Researcher: This site on the bacterial endoribonuclease YbeY mixes oily side chains with charged and polar ones, across helix, strands and loops. How does a nanobody cover the first kind without leaving the second short of partners?

The target sequence is MKININNLQKKITVKPGKIKELILNILKGEKIKGSGYINICFVEDPLIKKFNAKFLKNDSSTDVLAFDLNDAKIGKVLLADIMISTDTALNNAREFNTRPEDELMLYITHGVLHILGYDDRDKAQKKQMRKKELEYVNR

The starting nanobody is EVQLVESGGGLVQTGDSLRLSCAASGSLDSVFSMAWFRQAPGKQRELVARVTFGDQTDYADFAKVRFTISRDTAKQTVYLQMSSLRPEDTAVYYCAVFMVKGSYWGQGTQVTVSS

Modeller: The structures and binding effects here are all computed, with nothing measured. Numbering is sequential along each chain, with no antibody scheme.

Researcher: Would p.Asp29Val+p.Ser30Asp, in the binder's CDR1, hurt how it sticks to the target?

Modeller: Yes, it's predicted to hurt. Asp29 originally grazes the target's Lys54, and Ser30 rests on its Phe55. This candidate has no reliable pose, so its contacts are unknown. A carboxylate beside an aromatic face may be unwelcome, but the swaps can't be separated. The starting design remains the current lead.

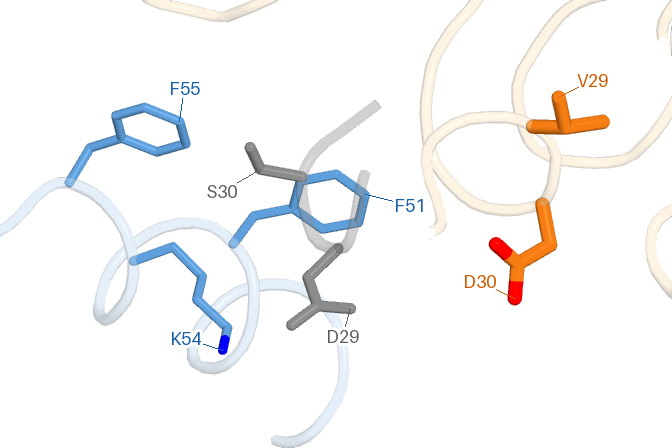
Swaps p.Asp29Val+p.Ser30Asp, laid onto the earlier pose near target Phe51, Lys54 and Phe55, with old side chains gray, new ones orange and target residues blue. Each close-up shows one of several predicted models, with close polar atoms joined by dashes; the text goes by what most predictions agree on, which may be fewer bonds.

Researcher: Is it correct that p.Asp58Gly outperforms the current lead?

Modeller: Incorrect; it's predicted to underperform badly. In CDR2, Asp58 forms a salt bridge with the target's Lys2 and a hydrogen bond to its Asn4. Glycine has no side chain for either, and no dependable pose emerges. That suggests a side chain matters here, though not necessarily a charged one.

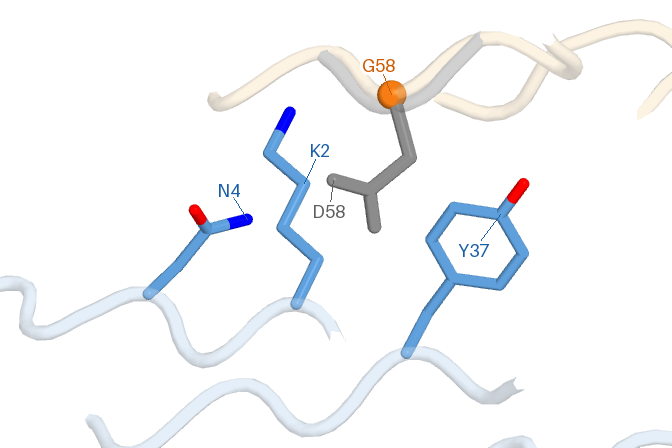
Swap p.Asp58Gly, laid onto the earlier pose near target Lys2, Asn4 and Tyr37.

Researcher: Is p.Asp29Glu likely to hurt the interaction?

Modeller: No, it's predicted to stay about the same. The longer glutamate lies against the target's Lys54 and forms a salt bridge, where aspartate only grazes it. Water may compete with that ion pair, leaving little net gain. The swap isn't kept.

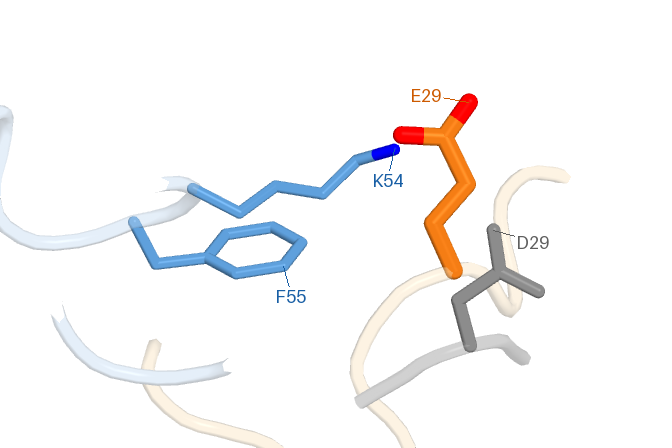
Swap p.Asp29Glu with target Lys54 and Phe55.

Researcher: Is complex formation favoured or disfavoured by p.Phe53Ile+p.Gln56Gly?

Modeller: Strongly favoured, in the prediction, and this becomes the current lead. In CDR2, Phe53 touches the target's Cys41, Leu47, Phe51 and Met83. Ile53 keeps the last two, reaches Phe67 and Asp81, and hydrogen bonds through its backbone to Asn39. Gly56 gives up glutamine's packing on the target's Asn4 and Asn6, while the binder's Arg50 gains a bond to the Ala80 backbone. The smaller residues may let the loop settle closer, though neither swap can take sole credit.

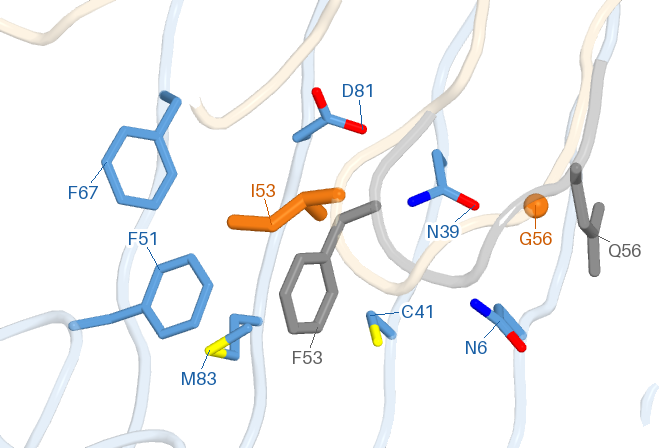
Swaps p.Phe53Ile+p.Gln56Gly with target Asn6, Asn39, Phe51, Phe67, Asp81 and Met83.

Researcher: Does p.Thr52Ser make the binder stickier?

Modeller: No, it's predicted to be less sticky. Thr52 in CDR2 packs against the target's Asn39 and hydrogen bonds to it, whereas serine only brushes Asn39 and Asp81. Arg50's bond to the target's Ala80 also goes. With these neighbours, threonine's methyl may help position the hydroxyl, so it stays.

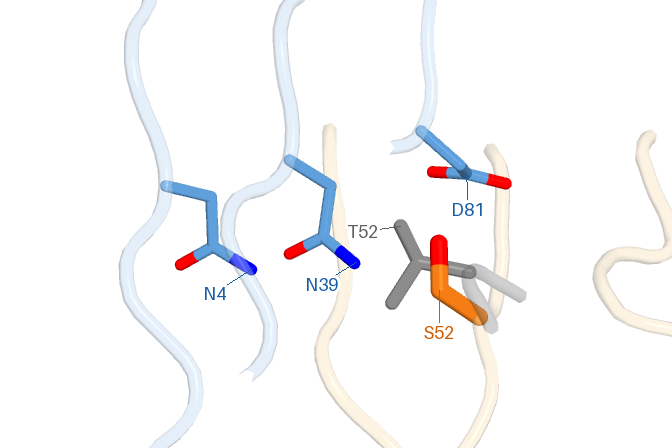
Swap p.Thr52Ser with target Asn4, Asn39 and Asp81.

Researcher: Is p.Phe98Val+p.Ser103Gly worse at binding than the current lead?

Modeller: Yes, it's predicted to be far worse. In CDR3, Phe98 covers the target's Leu69 and Leu79, while valine meets Phe67 instead. Gly103 loses serine's hydrogen bond to the target's Asp71. Uncovering two leucines is plausibly costly, but either swap could contribute.

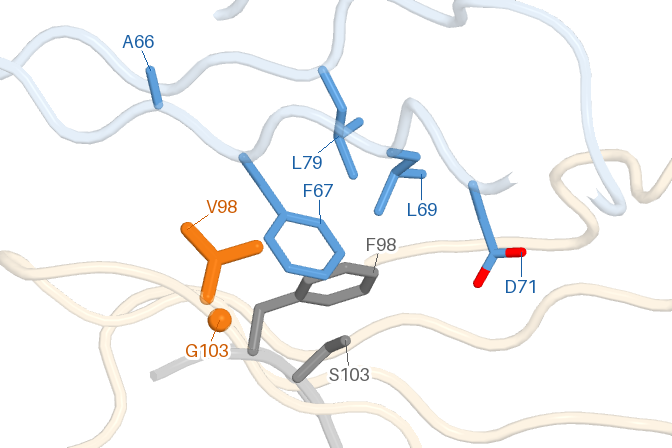
Swaps p.Phe98Val+p.Ser103Gly with target Phe67, Leu69, Asp71 and Leu79.

Researcher: Would p.Phe32Ile+p.Ser33Ala+p.Asp58Tyr hurt binding?

Modeller: Yes, it's predicted to hurt a lot. Ile32 in CDR1 keeps the target's Phe67 and Leu69 but trades Phe55 for Asp81, and Ala33 loses a light touch on Asp81. Asp58, which now rests on the target's Tyr37, becomes a tyrosine that also covers Lys2 and Asn4. Meanwhile the binder's Arg50 loses Leu79 and Ala80, and Gly54 loses its bond to Asn6. Extra bulk may displace CDR2, but no swap is isolated.

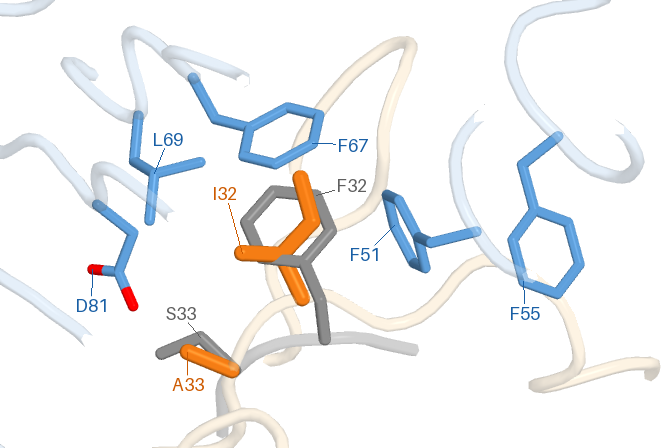
Swaps p.Phe32Ile+p.Ser33Ala with target Phe51, Phe55, Phe67, Leu69 and Asp81.

Researcher: Is it correct that p.Met99Gly outperforms the current lead?

Modeller: Correct; it's predicted to outperform it, and takes over as the current lead. Neither methionine nor glycine at this CDR3 position touches the target steadily, so contacts don't explain the gain. An effect on loop shape is possible.

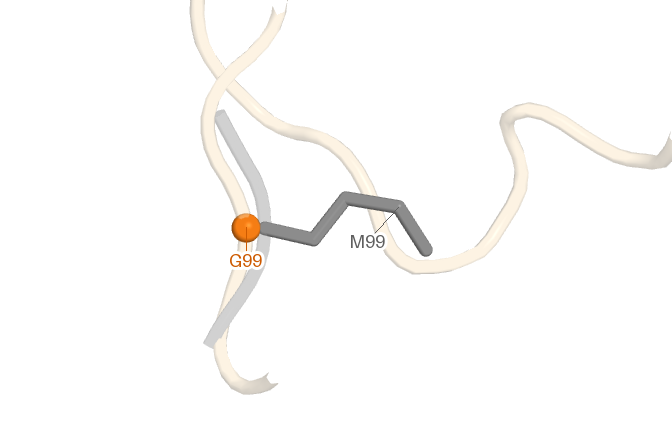
Swap p.Met99Gly, with no target residue close enough to be drawn.

Researcher: Is p.Tyr59Trp+p.Ser103Lys likely to hurt the interaction?

Modeller: No, it probably stays the same, by the prediction. Position 59 in CDR2 bonds to the target's Lys2 through its backbone, which either residue can do. Lys103 replaces serine's bond to the target's Asp71 with packing on Leu69 and a bond to the Asn70 backbone. It looks like an even trade, and neither swap is kept.

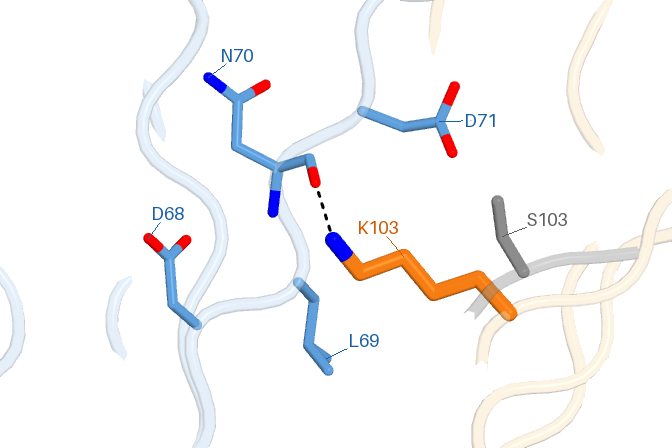
Swap p.Ser103Lys with target Asp68, Leu69, Asn70 and Asp71.

Researcher: Is complex formation favoured or disfavoured by p.Val31Phe+p.Arg50Val?

Modeller: The prediction has it heavily disfavoured. Arg50 in CDR2 lies against the target's Leu79, bonds to the Ala80 backbone and forms a salt bridge with Asp81. Valine does none of this. Phe31 in CDR1 reaches the target's Leu47 and Phe51, where Val31 has no steady contact, and the pose shifts. Losing arginine is the likelier cause, though the new ring could also push the binder aside.

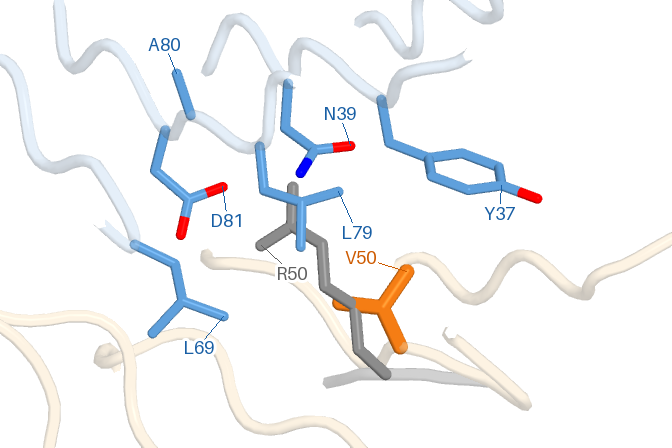
Swap p.Arg50Val with target Tyr37, Leu79, Ala80 and Asp81.

Researcher: Does p.Val100Leu make the binder stickier?

Modeller: No, about equally sticky is the prediction. Valine in CDR3 sits on the target's Phe55, and leucine sits on Phe67 instead. One nonpolar contact seems as good as the other, and valine stays.

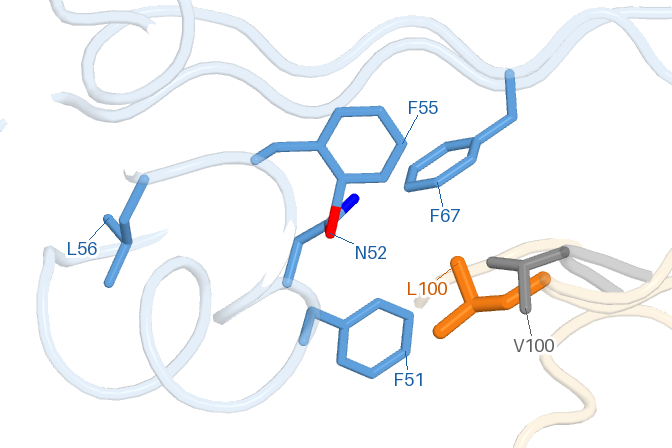
Swap p.Val100Leu with target Phe51, Phe55 and Phe67.

Researcher: Is p.Asp55Gly+p.Gly56Arg worse at binding than the current lead?

Modeller: Yes, it's predicted to be worse. Both original CDR2 residues merely skim the target's Asn6, as does Gly55. Arg56 packs on its Asn4 and Asn6 and bonds to Asn4 and the Ile5 backbone, while the binder's Phe98 loses Leu79. The added bonds may not repay that loss, or moving the glycine may strain the turn.

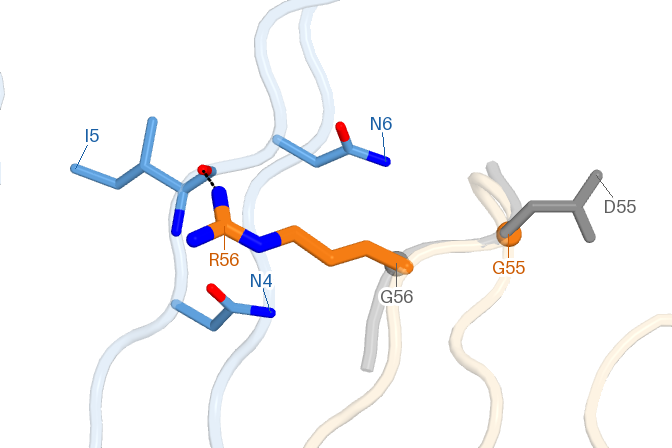
Swaps p.Asp55Gly+p.Gly56Arg with target Asn4, Ile5 and Asn6.

Researcher: Would p.Asp58Asn hurt binding?

Modeller: No, it's predicted to have no real effect. Asparagine rests on the target's Tyr37 just as aspartate does, although Arg50's bond to the Ala80 backbone lapses. In this pose, size seems to matter more than charge at position 58. The current lead is unchanged.

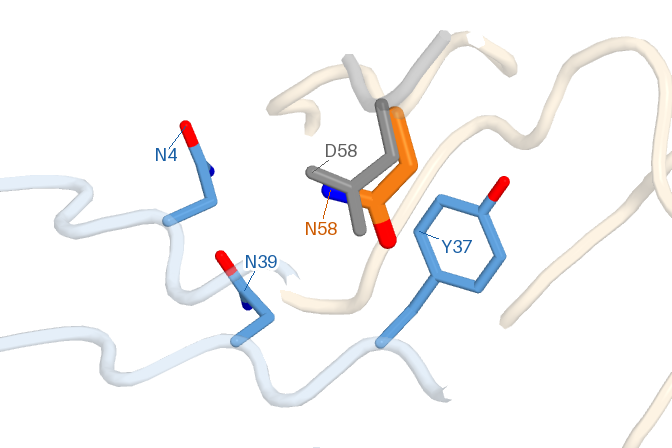
Swap p.Asp58Asn with target Asn4, Tyr37 and Asn39.

Researcher: Is it correct that p.Phe32Ile+p.Thr52Ser+p.Asp58Asn outperforms the current lead?

Modeller: Correct; it's predicted to do better, and all three swaps carry forward. Ile32 keeps phenylalanine's contacts with the target's Phe55, Phe67 and Leu69. Ser52 bonds to Asp81, where threonine bonds to Asn39, and Asn58 adds a bond to the Ile38 backbone. The binder's Arg50 gains a bond to the Tyr37 backbone and Ile53 one to Asp81, though Tyr59 loses its bond to Lys2. Alone, Ser52 is predicted to hurt an earlier design and Asn58 to be neutral, so the gain may come from Ile32 or from the combination.

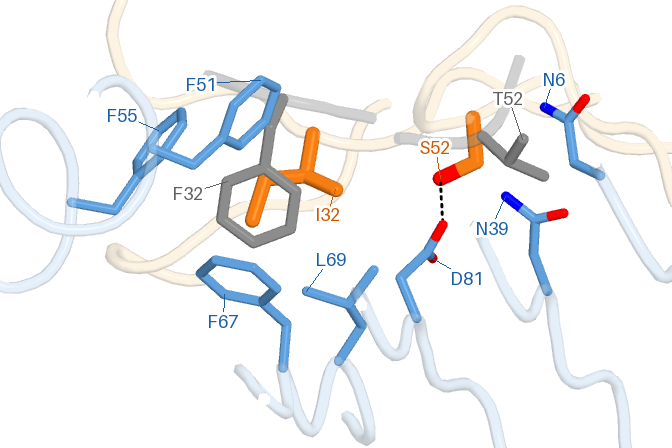
Swaps p.Phe32Ile+p.Thr52Ser with target Asn39, Phe55, Phe67, Leu69 and Asp81.

Researcher: Is p.Arg50Ser+p.Asp55Tyr+p.Asn58Ser likely to hurt the interaction?

Modeller: Yes, it's predicted to hurt it severely. Ser50 only grazes the target's Tyr37, giving up arginine's salt bridge, backbone bonds and packing. Ser58 trades the target's Tyr37 and Ile38 for a bond to Asn4. Tyr55 spreads over Asn4, Ile5, Asn6 and Asn39, where aspartate skims Asn6, but the binder's Ile53 loses its bonds to Asn6 and Asn39. Arginine's loss is again a suspect, without being isolated.

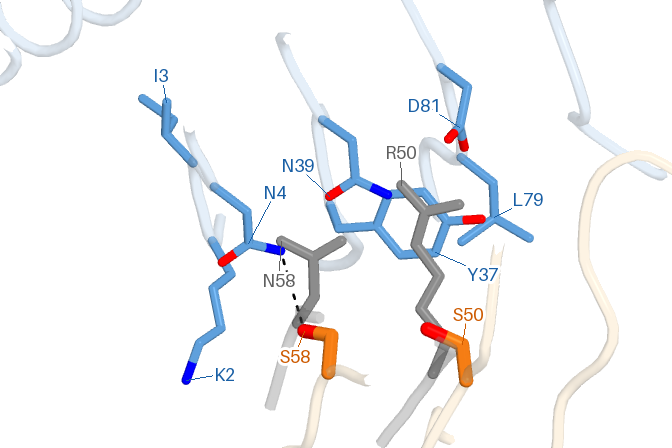
Swaps p.Arg50Ser+p.Asn58Ser with target Asn4, Tyr37, Leu79 and Asp81.

Researcher: Is complex formation favoured or disfavoured by p.Gly54Val+p.Phe98Val?

Modeller: It's predicted to be strongly disfavoured. Val54 touches the target's Met83 but loses glycine's backbone bond to Asn6. Val98 keeps the target's Leu69 and Leu79 and adds Phe67, but no longer reaches Asp71 or Ile74, and the pose moves. Valine may be too small at 98, too bulky for the CDR2 turn at 54, or both.

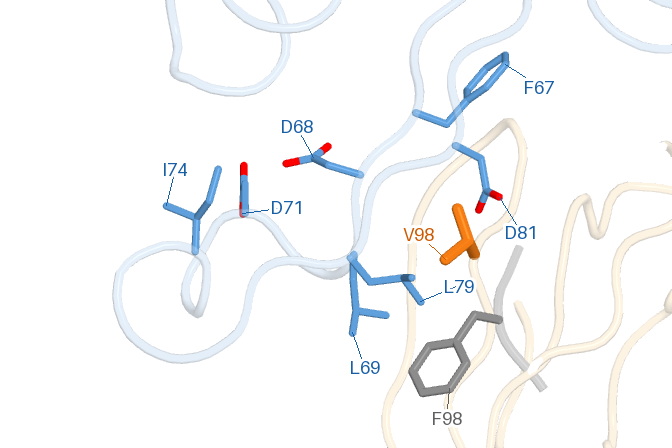
Swap p.Phe98Val with target Phe67, Leu69, Asp71, Ile74 and Leu79.

Researcher: Does p.Thr57Leu make the binder stickier?

Modeller: No, it's predicted to be about equally sticky. Either residue at this CDR2 position just brushes the target's Asn4, so leucine presumably has little to bury against. Threonine stays.

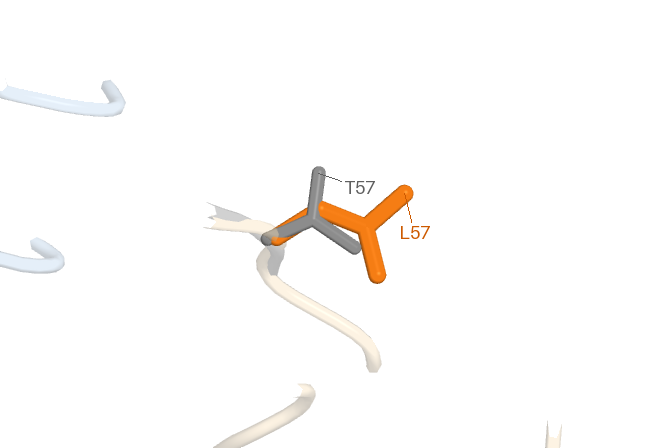
Swap p.Thr57Leu, with no target residue close enough to be drawn.

Researcher: Which design is best overall?

Modeller: The one carrying p.Phe32Ile+p.Thr52Ser+p.Phe53Ile+p.Gln56Gly+p.Asp58Asn+p.Met99Gly. It's predicted to bind far better than the start, with a confidently modelled interface.

Its sequence is EVQLVESGGGLVQTGDSLRLSCAASGSLDSVISMAWFRQAPGKQRELVARVSIGDGTNYADFAKVRFTISRDTAKQTVYLQMSSLRPEDTAVYYCAVFGVKGSYWGQGTQVTVSS

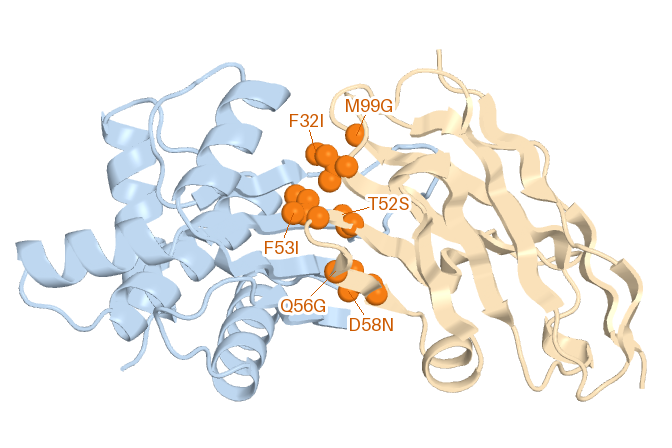
The final complex, with the target pale blue, the binder pale orange and side chains that differ from the start as orange spheres.

Researcher: What does this target want from a binder?

Modeller: The predictions favour compact nonpolar side chains against its phenylalanines, supplied by the binder's Ile32, Ile53 and Val100, and a large ring at 98 spanning its Leu69, Ile74 and Leu79. Framework Phe37, Leu47 and Trp105 extend that cover over the target's Ile74 and Tyr37.

On the polar side, they favour Arg50 pairing with the target's Asp81 and bonding to exposed strand backbone, supported by Ser52 in this combination and a medium-sized polar residue at 58. The best design also has glycine at 54, 56 and 99, with the backbones of 53 and 54 bonding to the target's Asn6.

They argue against shrinking Arg50 or Phe98, stripping the side chain from 58, or crowding the CDR2 turn, though much of that evidence comes from combined swaps. Extra contacts at the rim, such as a salt bridge to the target's Lys54, bring no predicted gain.